The surface that the nanobody covers on this ubiquinone-binding protein from Pseudomonadota includes a strand near the N-terminus, the loop that follows it, and the C-terminal helix with its short tail.

Target sequence: MPVIRRSALLALPVHRVFAVVSDVRRYPEFLPWCRDATVLEEDADQLVAELSLDARGIHQRFTTRNVMLPNERIELHLVSGPFRTFEGAWHFKRLGDDEGCRVELDLHFELAGARALIGRAFFRVLTEAADQMVDAFCRRAVELHGR

Starting nanobody: DVQLVESGGGLVQAGGSLRVSCAASGRTGYIAMMGWFRQAPGKEREFVAAILFIEKDTYYADSVKGRFTISRDSAKNTVYLQMNSLKPEDTAVYYCAASGIAFQEDDNAPKNFQYWGQGTQVTVSS

In silico complex, binder last:
């Protein structure tokens, strides 16, 4: 049962880092494992999005409800997908006089039917993608806002 | 758009001391971490030391702990590496590196740094 806990510090205001992570529609632009991201529902503090993962011959979709507390937290709740469990959250902390931001991802998932060969391959791909998520989002935030 | 220039390298006898400097220029407002790596001929580039810009924590490779000190002069946008009790195995090209991201888990690999200087040679003779 993998637990992904990754954190990083950026020399950017918290709202800029939060904006990058919350903008699900842009994920295919910079997440190599993400082929497509479709927002199915959206309101002031939540969105429902389907992500299409495409890596190393594995093609899978899953849908989450992302519950936003602006500049503080994004909760990830499973709506549908090949998971027995899927829970996660992004945490954002302002550092200094908004000179920096600490961002952290906590993610826990367990695949349904993980004993099958395809399930094991998908598990490996998703674990690798999850391990790289903080890096990918932080690099994107620096690219967009580190001018 | 961030430029790093190292200086202060040279030849020193074993047991001696040397201070190398790295001046950052350009779009430096978004640097979260700077550090030093080194590479001896035929070897992989290896981590030496790093300093976080906001929380100011410092990190060192085990091989240099107690002998090397990293510090920062924020007014000059300069990071220093004071190297004491130098040994012949410290002989290497020393590279300054910088990143807009300071990862908190196992993140002293070269690939995690976006900007690199050209290097300065440190030679320790026996």
């Amino acid at each position: 049962m993998p637990v992904i806990r990754r954190s990083a510090l950026l020399a950017l205001p918290v709202h800029r880092v939060f904006a990058v992570v919350s903008d699900v529609r842009r994920y295919p632009e910079f997440l190599p494992w993400c082929r497509d991201a479709t927002v199915l529902e959206e309101d002031a503090d939540q969105l429902v999005a389907e992500l299409s993962l495409d890596a190393r011959g594995i093609h899978q979709r899953f849908t989450t409800r992302n519950v936003m507390l602006p500049n503080e937290r994004i909760e990830l709740h499973l709506v549908s997908g090949p998971f027995r469990t899927f829970e996660g959250a992004w945490h954002f902390k302002r550092l200094g006089d908004d000179e920096g931001c600490r961002v952290e991802l906590d993610l826990h998932f367990e695949l349904a039917g993980a004993r099958a060969l395809i399930g094991r391959a998908f598990f490996r791909v998703l674990t690798e993608a999850a391990d790289q998520m903080v890096d990918a989002f932080c690099r994107r935030a620096v690219e967009l806002h580190g001018r | 758009d961030v430029q790093l220039v190292e200086s202060g390298g040279g030849l020193v006898q074993a047991g001696g001391s040397l201070r190398v400097s790295c001046a950052a220029s350009g779009r430096t407002g978004y640097i979260a971490m700077m550090g030093w790596f080194r590479q001896a001929p035929g070897k992989e580039r290896e981590f030496v030391a790093a300093i976080l810009f906001i929380e100011k924590d410092t990190y060192y490779a085990d091989s240099v702990k107690g002998r090397f000190t990293i510090s920062r002069d924020s007014a000059k946008n300069t990071v220093y590496l004071q190297m004491n009790s130098l040994k012949p195995e410290d002989t290497a090209v020393y590279y300054c590196a910088a990143s807009g991201i300071a990862f908190q888990e196992d993140d002293n690999a070269p690939k995690n740094f976006q900007y690199w200087g050209q290097g300065t040679q440190v030679t320790v003779s026996s």

Residues are numbered sequentially along each chain, not by an antibody scheme. All structures here are predictions, and the binding outcomes are computed from their interfaces, not measured.

At the start, the nanobody's CDR3 runs along the target strand from Arg6 to Leu10 and reaches the helix, CDR1 meets the tail, and CDR2 lies against target Leu9, Ala11 and Arg102. Each step mutates the best nanobody so far, called the template, and is compared with it.

## Step 1: Tyr30 and Lys111

With Tyr30 to Trp and Lys111 to Phe, predicted affinity declines steeply. In CDR1, Tyr30 rests on target Leu12, His145 and Gly146, while Lys111 in CDR3 has no lasting contact. The variant cannot be placed reliably on the target. The larger ring may crowd the tail, but either mutation could be responsible.

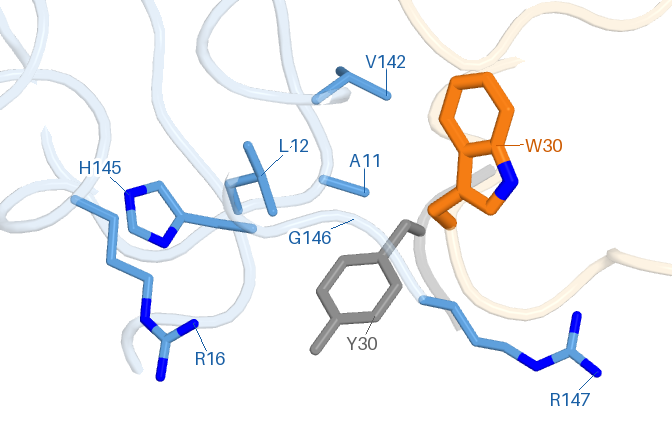
Tyr30 to Trp near target Leu12, His145 and Gly146, with the old side chain gray, the new one orange and target residues blue. Here and below, any dashes link polar atoms that lie close in one sampled model; the text goes by what most predictions agree on, which may be fewer bonds.

## Step 2: Ala102

Ala102 to Leu is predicted to disfavor complex formation. This CDR3 alanine forms a backbone-to-backbone hydrogen bond with target Leu9, whereas the leucine variant has no dependable binding geometry. A longer side chain may be hard to fit where two backbones meet.

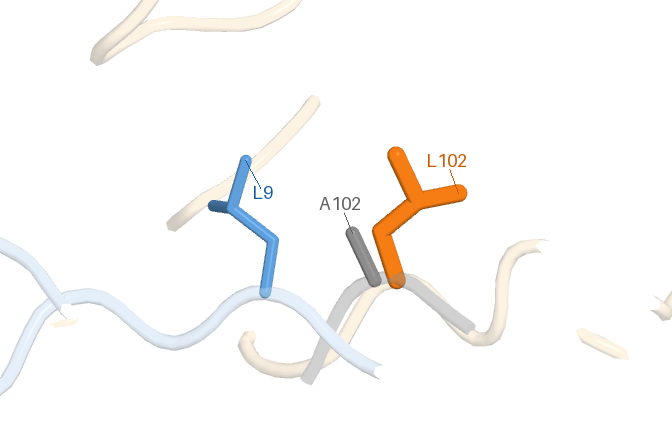
Ala102 to Leu beside target Leu9.

## Step 3: Ala32

In the Ala32 to Trp variant, modelled recognition of the target is much poorer. Ala32 in CDR1 only grazes target Leu9 and Ala11, and with tryptophan the placement becomes uncertain. Light contact need not mean spare room.

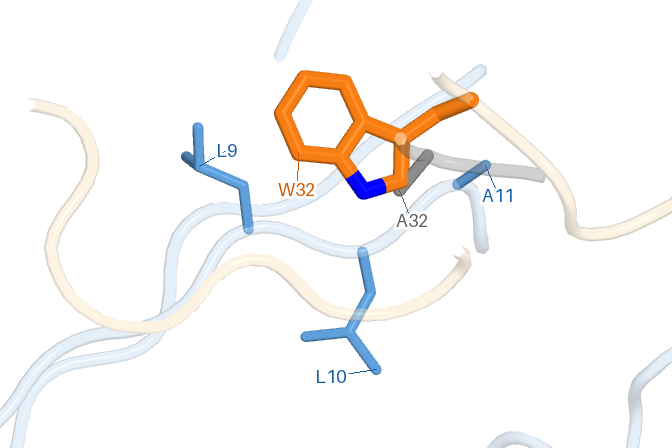
Ala32 to Trp beside target Leu9, Leu10 and Ala11.

## Step 4: Phe103 and Lys111

The form with Phe103 to Trp and Lys111 to Arg is predicted to perform far worse than the template. Phe103 in CDR3 lies against target Ala8, Val134 and Asp135, between strand and helix, and Lys111 makes no stable contact. No convincing complex emerges, and the two effects cannot be separated.

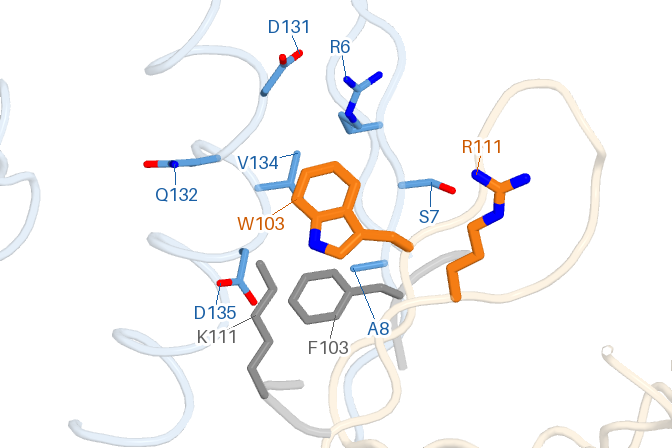
Phe103 to Trp and Lys111 to Arg, with target Ala8, Val134 and Asp135.

## Step 5: Asn112

The Asn112 to Arg variant is expected to gain affinity. The CDR3 asparagine merely brushes target Arg139, while the longer, positively charged arginine forms a salt bridge with Asp135 on the target helix. That charge pairing plausibly explains the gain, and Arg112 enters the template.

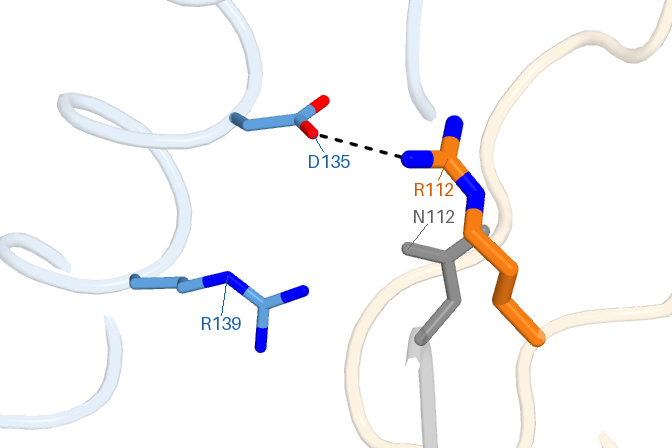
Asn112 to Arg with target Asp135 and Arg139.

## Step 6: Gln104

Gln104 to Glu is computed to be affinity-enhancing. Like glutamine, the glutamate hydrogen-bonds with target Ser7, including backbone to backbone. It also presses against target Ser7, Leu9 and Arg102 and forms a salt bridge with that arginine. Adding a complementary charge in a similar shape seems to outweigh the loss of nanobody Glu55's contact with target Leu9. Glu104 is kept.

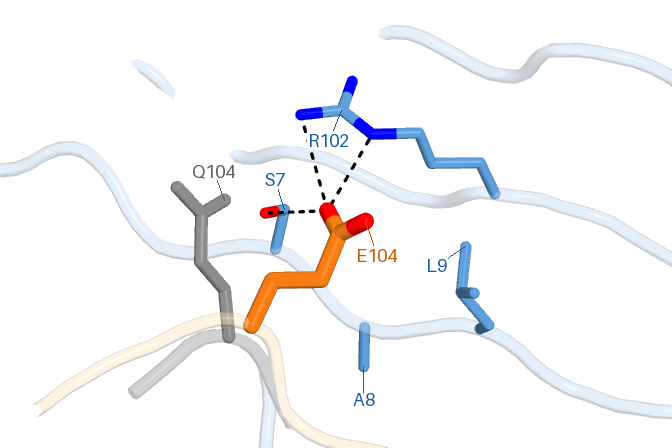
Gln104 to Glu with target Ser7, Leu9 and Arg102.

## Step 7: Ala32

For Ala32 to Leu, predicted affinity declines. Leucine turns alanine's glancing touch into packing against target Leu9, Leu10 and Ala11, so the contacts alone do not explain the loss. Together with the tryptophan result, this suggests that the position suits a small residue.

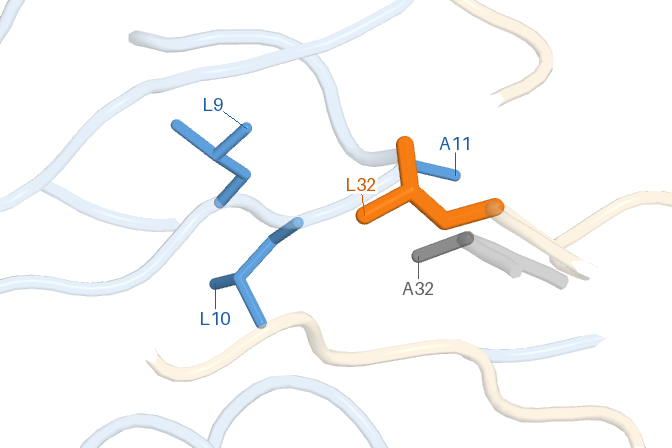
Ala32 to Leu against target Leu9, Leu10 and Ala11.

## Step 8: Ala102

Ala102 to Pro likely disfavors complex formation, and strongly. The alanine's backbone bond to target Leu9 gives way to an unresolved binding mode. Proline lacks an amide hydrogen and restricts the backbone, either of which could disrupt pairing with the strand.

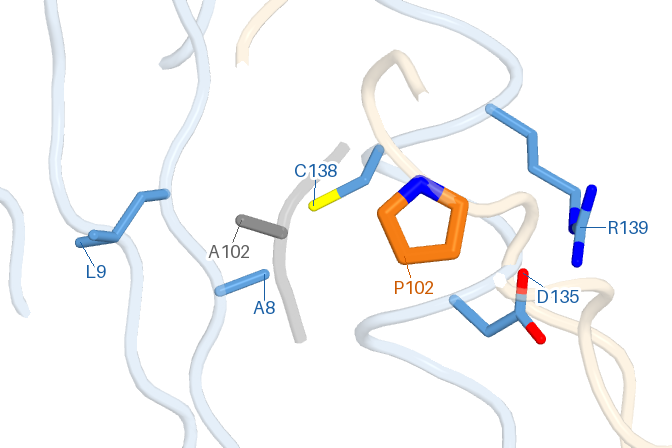
Ala102 to Pro, laid onto the earlier design's pose, with target Ala8, Leu9 and Cys138.

## Step 9: Ala102 and Phe103

With Ala102 to Val and Phe103 to Arg, modelled recognition is better. Valine, a compact residue well suited to extended backbones, retains the bond to target Leu9. Arginine gives up phenylalanine's packing on target Ala8 but stays against Asp135, bringing positive charge to that acid. In CDR2, Ile54 gains target Leu10 and Gly100 and loses Glu99. Neither mutation can be credited alone, and both join the template.

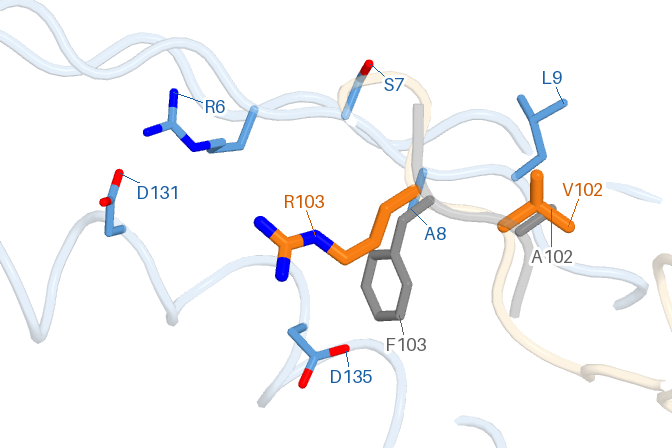
Ala102 to Val and Phe103 to Arg, with target Ala8, Leu9 and Asp135.

## Step 10: Glu105

The Glu105 to Thr form is predicted to perform worse than the template. This CDR3 glutamate lies along target Arg6 and hydrogen-bonds to the Ser7 backbone, whereas threonine just skims Arg5. Nanobody Arg27 also loses its packing on target Arg147. A short, neutral side chain is probably a poor match for this basic stretch of strand.

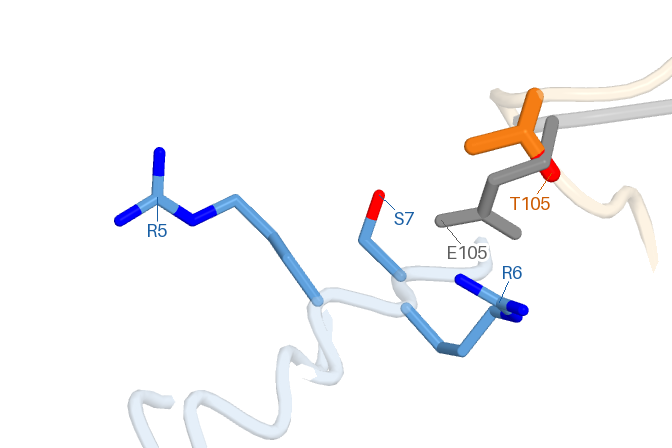
Glu105 to Thr with target Arg5, Arg6 and Ser7.

## Step 11: Ile101

The Ile101 to Trp variant is expected to keep roughly the template's affinity. Both residues nestle against target Leu10, Cys138 and Arg139. Tryptophan adds a hydrogen bond to target Asp135, but nanobody Glu104 loses its packing on target Ser7. The site apparently accepts extra bulk without rewarding it, so Ile101 stays.

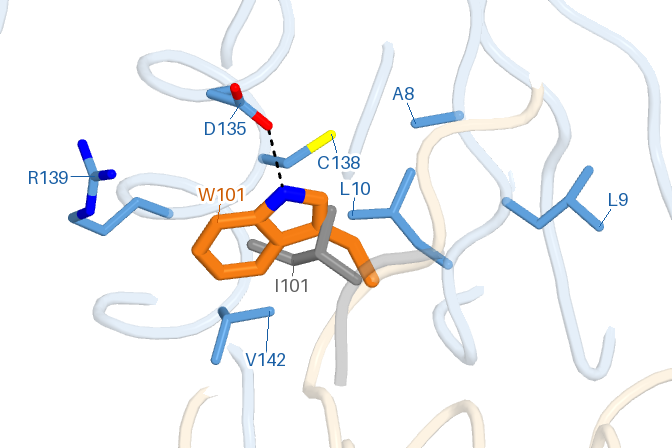
Ile101 to Trp among target Leu10, Asp135, Cys138 and Arg139.

## Step 12: Val102 and Glu105

Together, Val102 to Trp and Glu105 to Trp are computed to be strongly affinity-reducing. The original residues hold the target strand at Leu9, Arg6 and Ser7, and the variant finds no reliable fit. Two bulky rings may obstruct the pairing, though their individual effects are unknown.

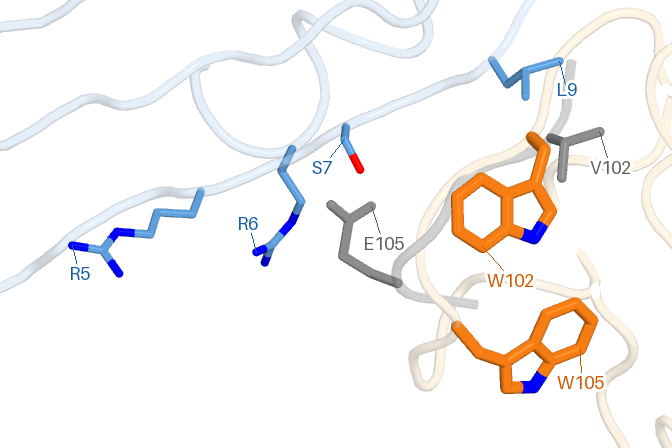
Val102 to Trp and Glu105 to Trp, with target Arg6, Ser7 and Leu9.

## Step 13: Val102

For Val102 to Leu, predicted affinity falls sharply. The backbone bond to target Leu9 survives, and nanobody Ile54 loses its contact with target Leu10, a modest change for so large a drop. Leucine has now fared worse than both alanine and valine here, suggesting limited room.

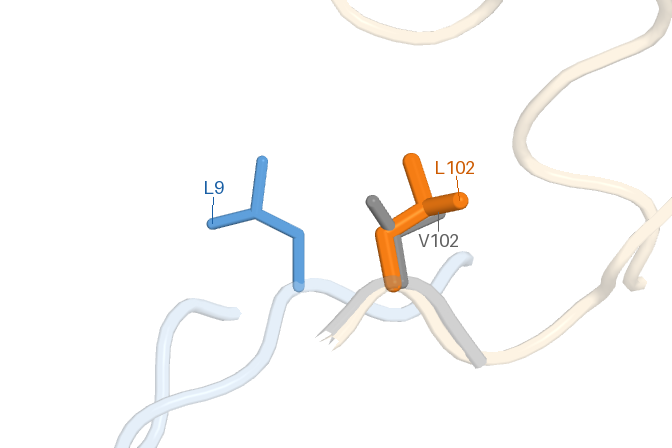
Val102 to Leu beside target Leu9.

## Step 14: Arg27 and Arg103

Combining Arg27 to Gln with Arg103 to Ser likely disfavors complex formation. In CDR1, Arg27 hydrogen-bonds to the target's Gly146 backbone and leans on Arg147, while glutamine scarcely reaches Gly146. Serine trades Arg103's packing on target Asp135 for faint contacts. Nanobody Asp106 gains a salt bridge with target Arg6, and Ile54 loses target Leu10. Either shortened side chain could account for the decline.

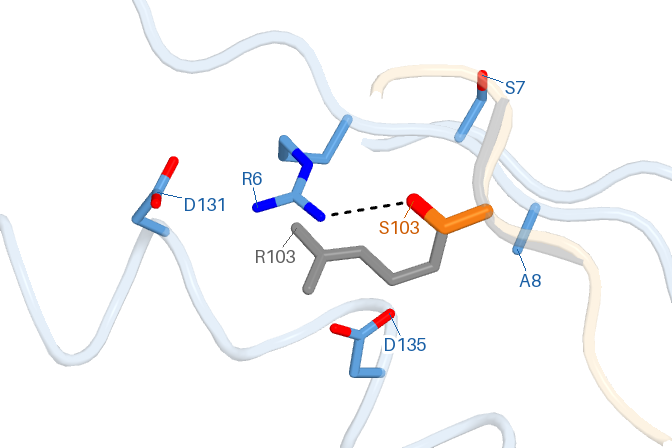
Arg103 to Ser with target Arg6, Ser7, Ala8 and Asp135.

## Step 15: Tyr30

In the Tyr30 to Phe variant, modelled recognition is essentially intact. In the current template, tyrosine sits against target Val142 and Gly146, and phenylalanine retains only Val142. The hydroxyl appears dispensable, but removing it brings no clear gain, so Tyr30 stays.

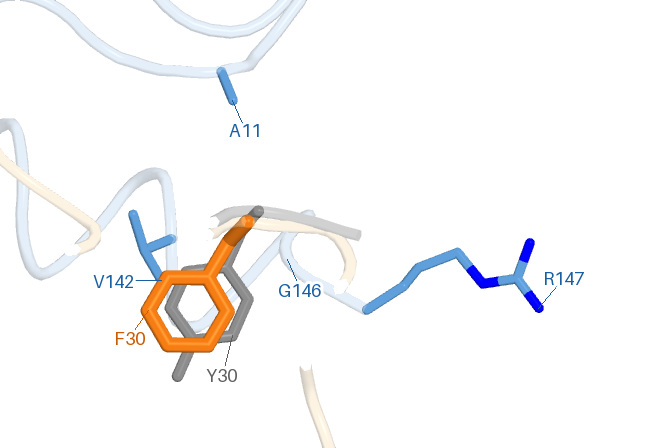
Tyr30 to Phe with target Val142 and Gly146.

## Step 16: Gly29 and Ile101

The form with Gly29 to Ser and Ile101 to Thr is predicted to perform far worse than the template. In CDR1, glycine's backbone-to-backbone bond with target Arg147 gives way to a serine hydrogen bond to the same backbone. Threonine keeps target Leu10 and Cys138 but loses Arg139, and nanobody Glu104 stops packing on target Ser7. A smaller, more polar residue may fill the site poorly, though losing glycine's flexibility could matter too.

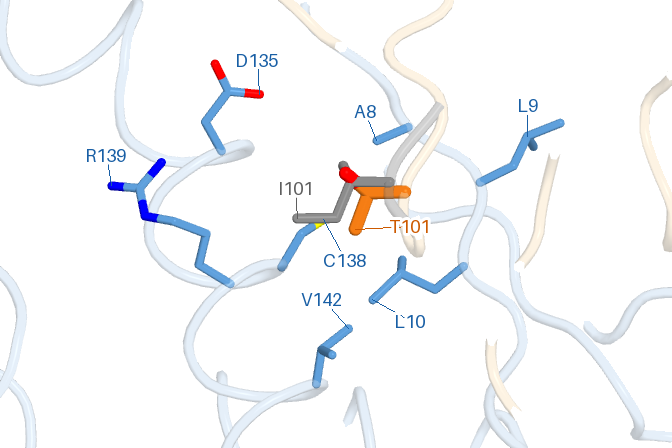
Ile101 to Thr among target Leu10, Cys138 and Arg139.

## Step 17: Arg103

The Arg103 to Pro variant is expected to lose affinity. Proline abandons target Asp135 and only grazes Ser7 and Ala8, while nanobody Ile54 loses target Leu10 and Gly100. As with serine, the residue seems too short to pack against the helix.

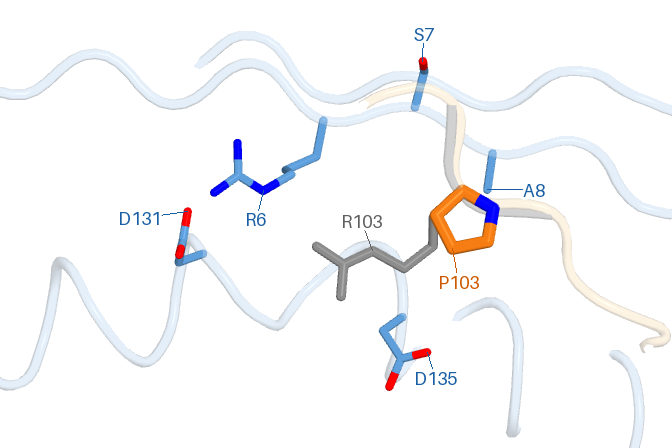
Arg103 to Pro with target Ser7, Ala8 and Asp135.

## Step 18: Gly100

Nanobody Gly100 to Leu is computed to be affinity-enhancing. Both versions of this CDR3 residue make only light contact with target Leu9, Leu10, Ala11 and Val142. Nanobody Tyr30 shifts from target Val142 to Leu12 and His145, and Ile54 loses target Leu10. Direct contacts do not explain the gain, which may come from a change in loop shape. Leu100 is kept.

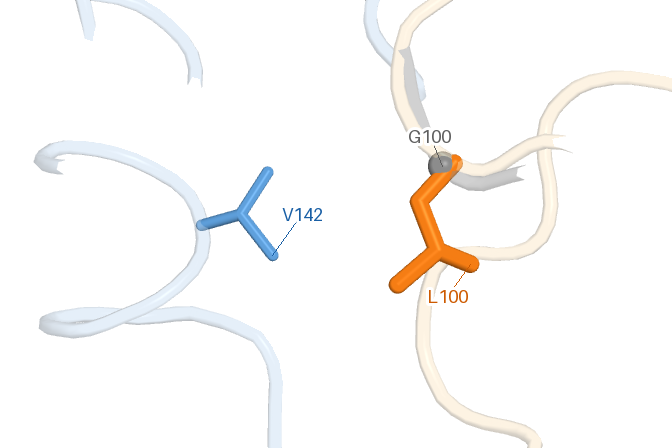
Nanobody Gly100 to Leu near target Val142.

## What this target wants

The best design carries Gly100 to Leu, Ala102 to Val, Phe103 to Arg, Gln104 to Glu and Asn112 to Arg. It is predicted to bind far better than the starting nanobody, with a confidently modelled interface.

Best design: DVQLVESGGGLVQAGGSLRVSCAASGRTGYIAMMGWFRQAPGKEREFVAAILFIEKDTYYADSVKGRFTISRDSAKNTVYLQMNSLKPEDTAVYYCAASLIVREEDDNAPKRFQYWGQGTQVTVSS

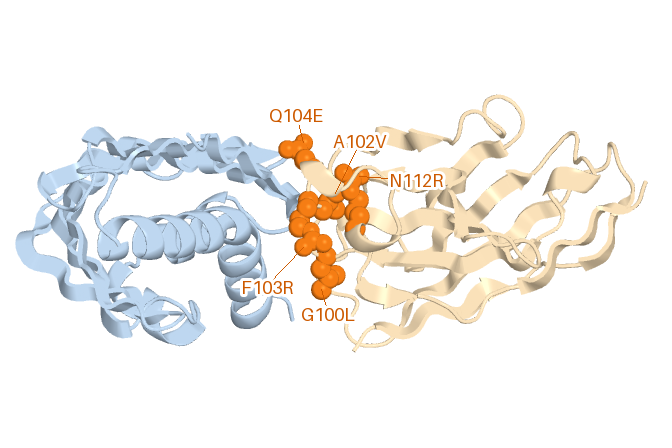
The whole final complex, with the target pale blue, the nanobody pale orange and side chains that differ from the start as orange spheres.

The predictions favor a CDR3 that pairs its backbone with the target strand, through nanobody Val102 at target Leu9 and nanobody Glu104 at target Ser7. They favor a compact residue at position 102, a sizeable hydrophobic one at 101 against target Leu10 and the helix, and leucine over glycine at 100.

They also favor matched charges: glutamate at 104 for target Arg102, glutamate at 105 beside target Arg6, and arginine near target Asp135. Nanobody Arg112 forms that salt bridge when introduced, but in the final model Arg103 does, despite lying close to the like-charged target Arg139. Around this core, nanobody Arg27 and a tyrosine or phenylalanine at 30 cover the target's C-terminal end, while Leu52, Ile54 and Glu55 pack around target Leu9, Ala11 and Leu95.

The predictions argue against bulk at nanobody position 32, leucine or proline at 102, proline at 103 and threonine at 105. Tryptophan at 30, 102, 103 or 105, threonine at 101 and serine at 103 also call for caution, though each fares poorly only in tests that include a second mutation.